Mutating a minibinder against D-aminoacyl-tRNA deacylase

The target is a bacterial D-aminoacyl-tRNA deacylase: MKVLMQRVSEAHVDVSGRTVGAIDNGLLLFIGIEKHDDTALVDRMVERIIGYRVFADERGKMNWDVRDAGGALLAISQFTLVADTRKGRRPSFSSAADPVLARPLYEHCVAQLKAHGLPVATGVFAAEMQVSLVNDGPVTFMLEM

The starting minibinder is: GEEEEARARPRKIRLRITIRAPPGASKEEIEDAAENAKQMAKAFGVDASDVSMKLSDDGRQLSMNMTTFSDLEEFRRLR

Predicted structure:
């Protein structure tokens, strides 16, 4: 499972010209599900996300996680995130889970983020989407499990 | 409507990233942000040459645009 995490001052996703998810301060999450992922791995990744210290405390030091910062999450499914670029001149997506597996695990990920009491907005799985964000920092991390 | 026929190609995600320079940000900080954005394109399997970037007229905002795919099954079927 791969998650690209971006600290944002604002982010939103539009489908067919309508905003379907929006956040102010928080984290934009692009979520790539792999063939060997399961709910236990997703649960561990959720714990990493919500505890990741990428927000500045009152002294300007990166000691706060998203809950400490009072932030929200925007979660977007993105299969190309599992791209293997180590070989040749083209990305390989062979490790990406098919939608029959990826959709329920992505939905489980969103449900677990919400279960921790965080505000969570989403895109629409596998839809055509326009994603807009203002990176706060910039701060961007790839989390892998 | 007419959009259904135009959807013969795989569904896409259009990503627009804005990086605003805080007051007092240097040129170097803005250039470092642009390089980090190009590395992010690699994370999506997007070639850096397919990323468009625009610096605002006042030099204080960098916009980056890229396109990737949202549907693996459709992507495999239509390639």
């Amino acid at each position: 499972m791969k998650v690209l995490m971006q600290r944002v001052s604002e982010a939103h996703v539009d489908v067919s010209g309508r905003t379907v998810g929006a956040i102010d301060n928080g984290l934009l999450l692009f979520i790539g599900i792999e063939k060997h992922d399961d709910t236990a791995l997703v649960d561990r990744m959720v714990e990493r996300i919500i505890g990741y210290r990428v927000f500045a405390d009152e002294r300007g030091k990166m000691n706060w996680d998203v809950r400490d910062a009072g932030g929200a999450l925007l979660a977007i499914s993105q299969f190309t995130l599992v791209a293997d670029t180590r070989k040749g001149r083209r990305p390989s997506f062979s490790s990406a889970a098919d939608p029959v597996l990826a959709r329920p695990l992505y939905e489980h990920c969103v449900a677990q983020l919400k279960a921790h009491g965080l505000p969570v907005a989403t895109g629409v799985f596998a839809a055509e989407m326009q994603v807009s964000l203002v990176n706060d920092g910039p701060v961007t991390f790839m989390l892998e499990m | 409507g007419e959009e259904e026929e135009a959807r013969a190609r795989p569904r896409k995600i259009r990503l627009r990233i804005t990086i605003r320079a805080p007051p007092g940000a240097s040129k170097e900080e803005i250039e470092d942000a642009a390089e980090n954005a190009k590395q992010m394109a690699k994370a999506f399997g997007v070639d850096a040459s397919d990323v468009s970037m625009k610096l605002s007229d006042d030099g204080r905002q960098l916009s980056m645009n890229m396109t990737t795919f949202s549907d693996l099954e459709e992507f495999r079927r239509l390639r």

All structures and effects on binding here are computed predictions, not measurements.

The first design mutates Phe44 to Gly in the binder's second helix, removing a ring that rests against the target's Leu4, Phe30, Gln78 and Leu81. The predicted effect is negative. Glycine keeps only a backbone hydrogen bond to the target's Thr80, and some pairing between binder and target strands is lost. The ring probably anchors the helix in this largely hydrophobic patch.

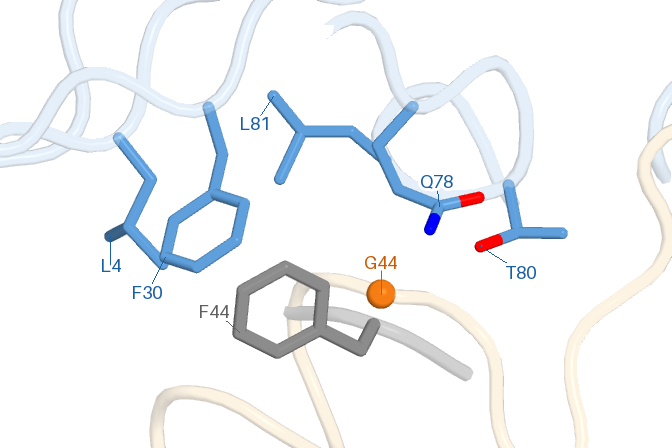
Phe44 to Gly near the target's Leu4, Phe30 and Leu81, with the old side chain gray, the new residue orange and target residues blue. Here and below, any dashes link polar atoms that lie close in one sampled model; a bond that most other predictions lack is treated as absent in the text.

Next comes Ala25 to Leu, in a binder loop with no steady target contact. This is a better predicted binder and becomes the working design. Leucine makes no steady contact either, and although the binder's Leu15 now reaches the target's Leu133, the contacts do not really explain the gain.

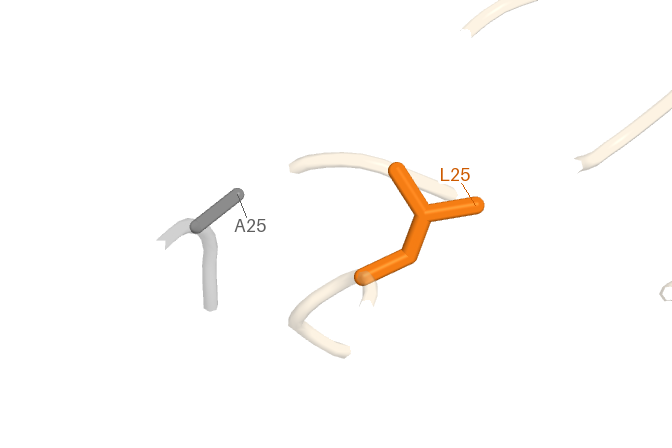
Ala25 to Leu, with the old binder laid onto the new pose and no target residue close enough to draw.

Ile17 to Ala and Ser70 to Pro come together. Ile17, on the binder's first strand, touches the target's Leu133, while Ser70, in a loop, hydrogen bonds to the target's backbone at Ala126 and Ala127. The pair is predicted to be harmful. Alanine still reaches Leu133, but proline cannot donate those hydrogen bonds. Either their loss or the smaller side chain at 17 could be responsible.

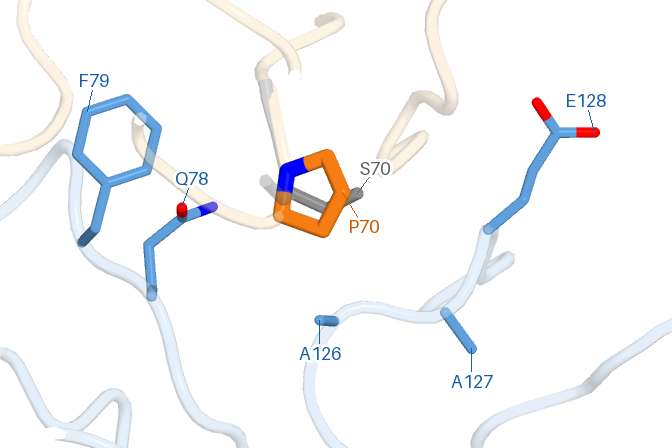
Ser70 to Pro beside the target's Ala126, Ala127 and Glu128.

Another design combines Ala43 to Gln with Phe75 to Leu. Ala43, in the second helix, only grazes the target's Leu4, Thr80, Leu81 and Met142, and Phe75, in the third, lies against the target's Phe79 and Phe93. By the model, this design is far less likely to bind. Glutamine meets Met142, but leucine loses touch with the target. The missing aromatic contact is a plausible cause, though a polar group at 43 may also cost something.

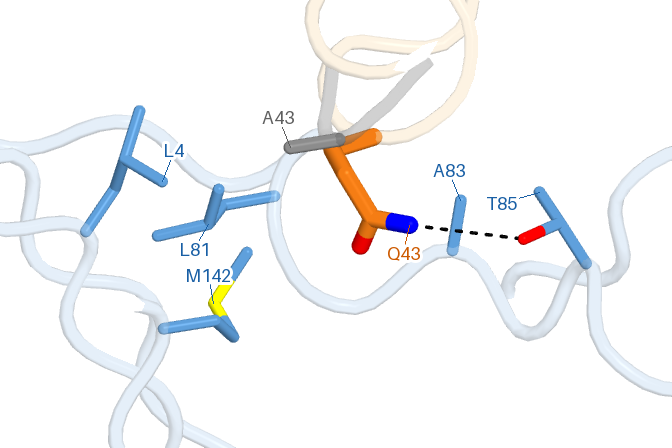
Ala43 to Gln near the target's Leu4, Leu81 and Met142.

Met40 to Arg changes a second-helix residue that brushes the target's Leu4, Gln6, Phe30 and Thr140. The predicted effect is strongly negative. Arginine hydrogen bonds to Thr140, while the binder's Asn36 loses its own bond to that residue and its contact with the target's Pro138. A charge may sit poorly at this partly hydrophobic site, and it seems to displace a neighbor.

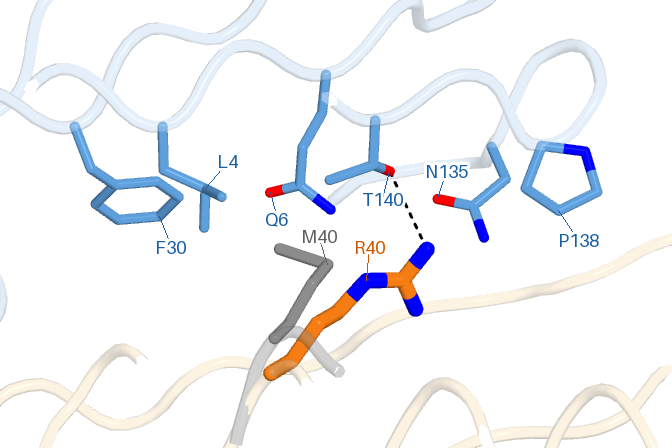
Met40 to Arg among the target's Leu4, Gln6, Phe30 and Thr140.

Arg16 to Lys is paired with Arg76 to Ala. The binder's Arg16 bonds through its backbone to the target's Val131 and Leu133. Its Arg76, in the third helix, forms a salt bridge with the target's Asp98, though it also lies near the positive Lys35. The result is a much poorer predicted binder. Lysine preserves the backbone bonds and alanine makes no steady contact, so the lost salt bridge is the likelier culprit.

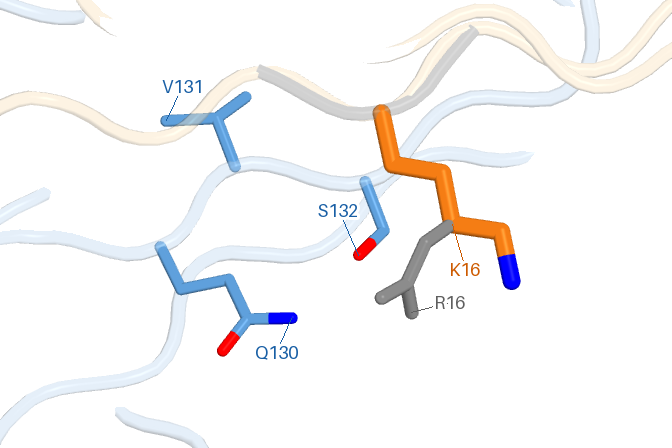
Arg16 to Lys alongside the target's Gln130, Val131 and Ser132.

The next mutations are Arg11 to Lys, in a binder loop touching the target's Ala127 and Glu128, and Ile17 to Pro, opposite the target's Leu133. A far weaker binder is expected, and the model cannot place it on the target with confidence. Proline lacks an amide hydrogen and distorts strands, making it a stronger suspect than the conservative lysine.

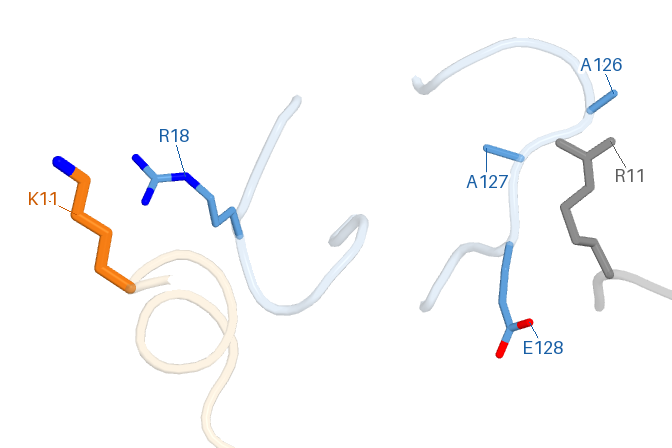
Arg11 to Lys, with the variant laid onto the earlier pose near the target's Ala126, Ala127 and Glu128.

Leu15 to Tyr and Ala43 to Trp both add bulk. Leu15, on the first strand, contacts the target's Phe30, Val131 and Leu133, whereas Ala43 hardly reaches the target. Together they are predicted to be harmless but no real help, so neither is kept. Tyrosine trades Leu133 for a hydrogen bond to the target's Gln78, and tryptophan settles against the target's Leu4, Thr140 and Met142. Both sites seem to have room, although gains and losses could be cancelling.

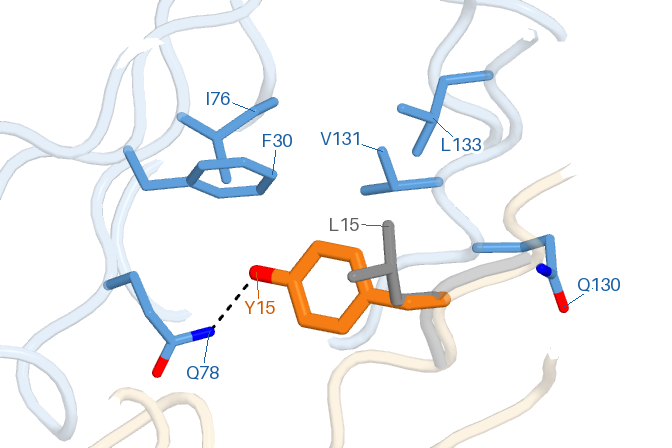
Leu15 to Tyr near the target's Phe30, Gln78, Val131 and Leu133.

Ile13 to Leu, on the first strand against the target's Met129, comes with Phe75 to Tyr, against the target's Phe79 and Phe93. The predicted effect is positive, and both enter the working design. Leucine now reaches the target's Phe30, Gln78 and Val131, while tyrosine retains the aromatic contacts. Leucine's different branching may fit this site better, but the credit belongs to the pair.

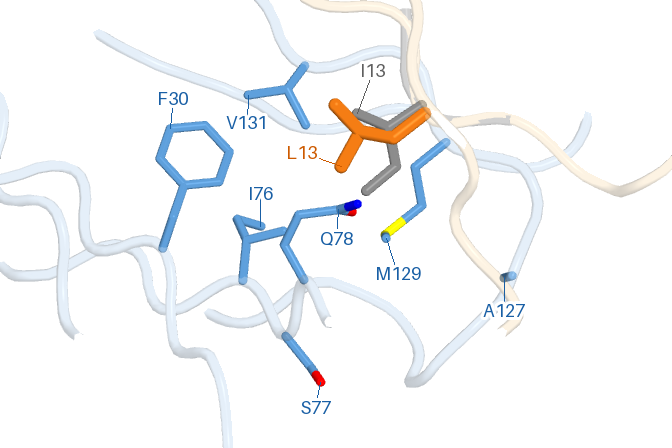
Ile13 to Leu among the target's Phe30, Gln78, Met129 and Val131.

Further along that strand come Ile17 to Val and Ile19 to Gln, whose old side chains touch the target's Leu133 and Asn135 respectively. This design is expected to be a stronger binder, and both mutations are carried forward. Valine holds on to Leu133, and glutamine hydrogen bonds to Asn135 and to the backbone of the target's Gly137. The binder's Asn36 and Met40 also engage the target's Gln6. An amide probably suits this polar spot better than isoleucine, though valine may contribute.

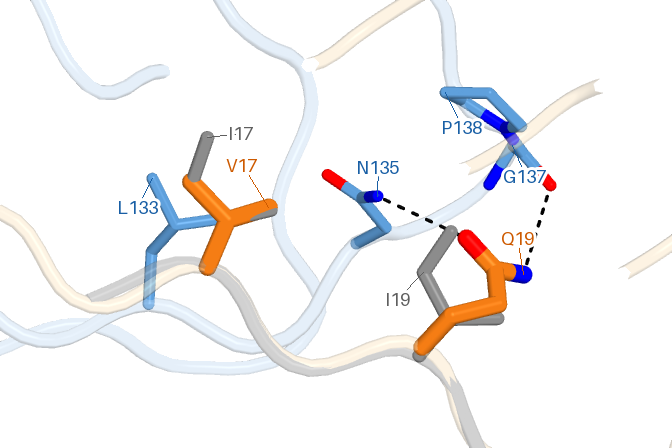
Ile17 to Val and Ile19 to Gln beside the target's Leu133, Asn135 and Gly137.

Met40 to Arg is tried on the new working design, where methionine leans on the target's Gln6. It is predicted to be very harmful. Arginine hydrogen bonds to Gln6, but the binder's Asn36 loses its bond there and the binder's Thr68 loses its bond to the target's Thr80. Again, arginine appears to gain a partner at its neighbors' expense.

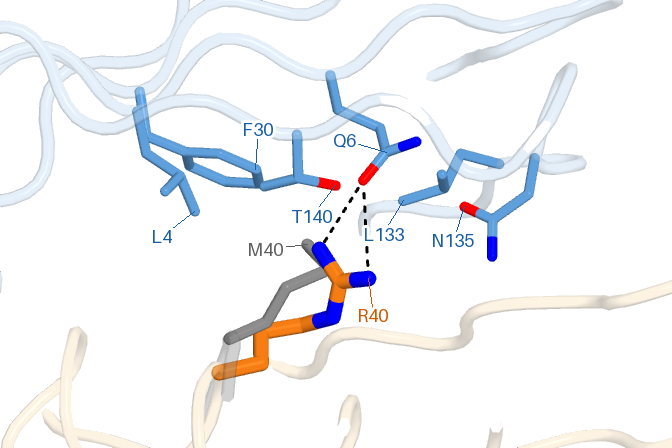
Met40 to Arg near the target's Gln6, Phe30 and Thr140.

Ala43 to Pro alters the helix position that skims the target's Leu4, Leu81 and Met142. By the model, binding becomes much less likely. Proline makes closer contact with Leu4 and Met142, so lost contacts are no explanation. Since tryptophan was tolerated here alongside Tyr15, strain on the helical backbone is more plausible than crowding.

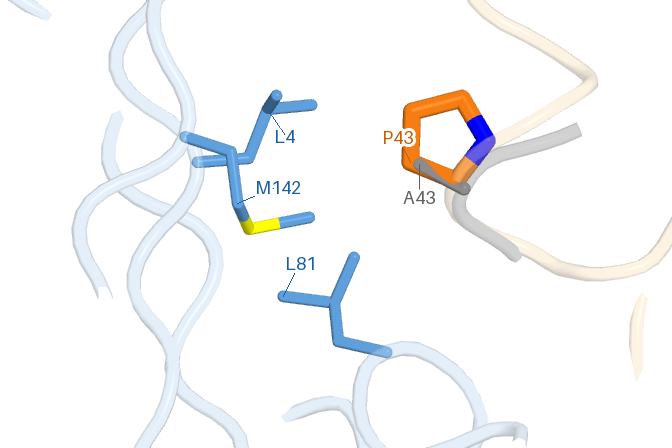
Ala43 to Pro facing the target's Leu4, Leu81 and Met142.

Arg14 to His is combined with Met40 to Arg, beside the target's Gln6. The binder's Arg14 forms a salt bridge with the target's Glu128, touches Gln130 and pairs with the backbone of Met129 and Val131. This is a far poorer predicted binder. Histidine keeps the strand pairing but offers Glu128 only a hydrogen bond, and Arg40 makes little contact. Because Arg40 alone already brought a large predicted loss, histidine's share is unclear.

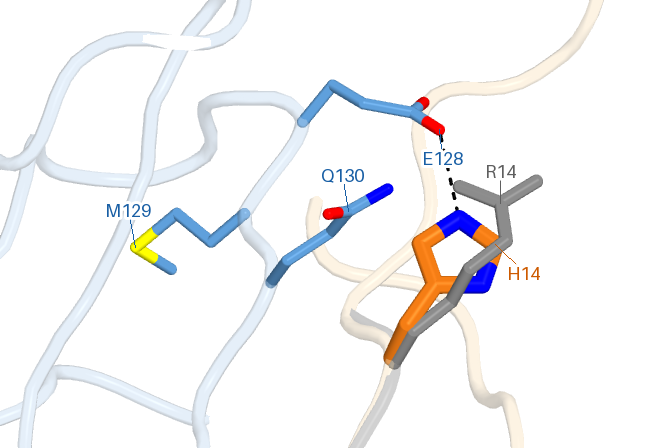
Arg14 to His near the target's Glu128, Met129 and Gln130.

Arg14 to His then appears with Lys12 to Phe, at a first-strand position whose backbone bonds to the target's Met129. The predicted effect is heavily negative. The binder shifts, leaving Phe12 against the target's Val134 and His14 against its Ser132, without their former backbone bonds. Removing these positive charges near the target's Glu128 may let the strand slip out of register.

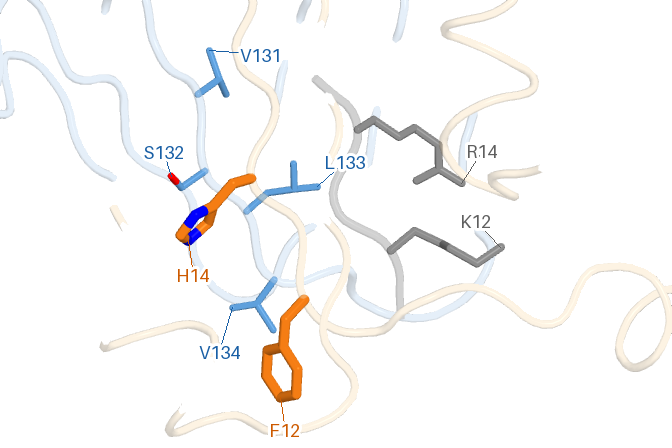
Lys12 to Phe and Arg14 to His, with the old binder laid onto the new pose near the target's Ser132 and Val134.

Ala43 to Pro, at the lightly touching helix position, is now joined by Phe69 to Pro. Phe69, on the binder's third strand, lies against the target's Phe79 and makes a backbone hydrogen bond to its Gln78. A much weaker binder is expected. Pro43 touches the target's Met142, while Pro69 loses both of phenylalanine's interactions. That probably hurts, but Pro43 alone could account for the outcome.

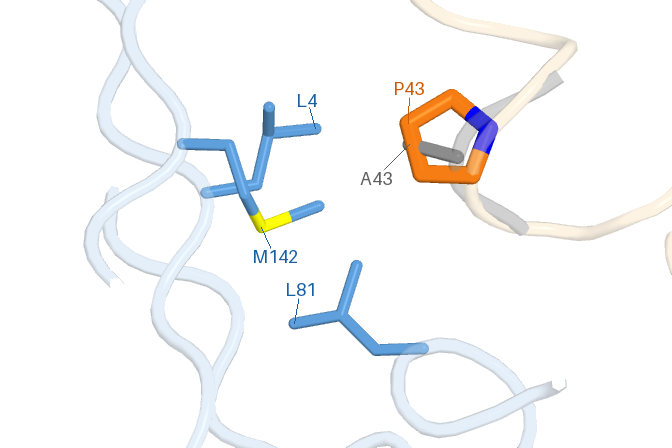
Ala43 to Pro beside the target's Leu4, Leu81 and Met142.

Thr18 to Ile is tested with Lys27 to Ala. The binder's Thr18 pairs with the backbone of the target's Leu133 and Asn135 and touches Val134, while Lys27, in the second helix, has no steady target contact. The predicted effect is neutral, and the working design stands. Isoleucine, also beta-branched and comfortable in a strand, repeats threonine's contacts, and alanine stays clear of the target.

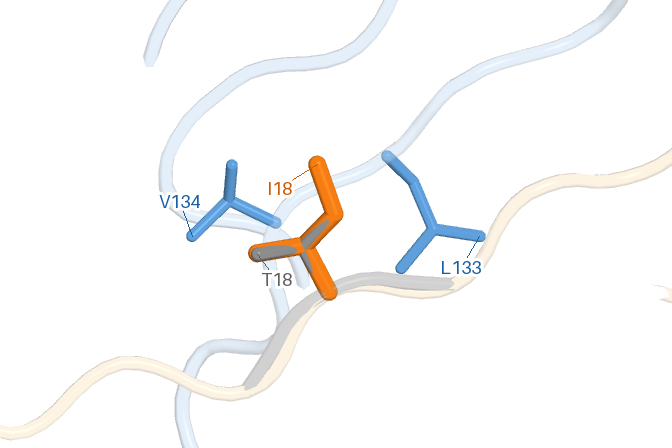
Thr18 to Ile next to the target's Leu133 and Val134.

Arg11 to Val, against the target's Ala127 and Glu128, is paired with Arg16 to Gln, backbone-bonded to the target's Val131 and Leu133. The combination is predicted to be harmful. Both new residues keep those contacts, and only the binder's Asp71 lets go of the target's Ala126. The contacts explain little, though reduced positive charge near Glu128 may matter.

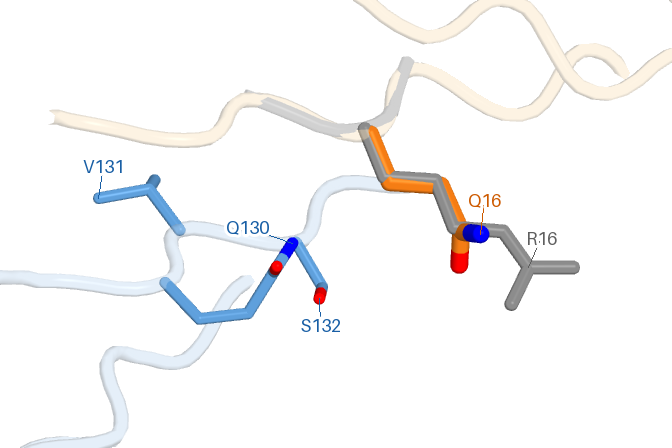
Arg16 to Gln alongside the target's Gln130, Val131 and Ser132.

The best design carries Ile13 to Leu, Ile17 to Val, Ile19 to Gln, Ala25 to Leu and Phe75 to Tyr. It has a confidently modelled interface and is a far better predicted binder than the start: GEEEEARARPRKLRLRVTQRAPPGLSKEEIEDAAENAKQMAKAFGVDASDVSMKLSDDGRQLSMNMTTFSDLEEYRRLR

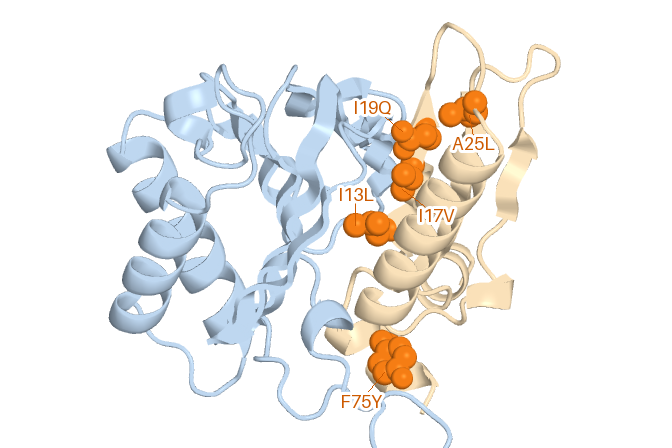
The final complex, with the target pale blue, the binder pale orange and the mutated side chains as orange spheres.

The predictions favor a binder whose first strand pairs with the target's backbone from Met129 to Asn135. On that strand, they favor hydrophobic side chains at 13, 15 and 17, facing the target's Phe30, Val131 and Leu133, and an amide at 19 for its Asn135 and Gly137. Positive residues at binder positions 11 to 16 seem worth keeping, particularly Arg14 for the target's Glu128, though none was changed alone.

Elsewhere, the clearest predicted anchor is the binder's Phe44, against the target's Phe30 and Leu81. Paired mutations also suggest keeping aromatic rings at binder positions 69 and 75 near the target's Phe79, a hydrogen bond donor at 70 for its Ala127, and arginine at 76 for its Asp98. The model disfavors glycine at 44, arginine in place of Met40 and proline at 43, and every design with proline at 17, 69 or 70 also fared worse.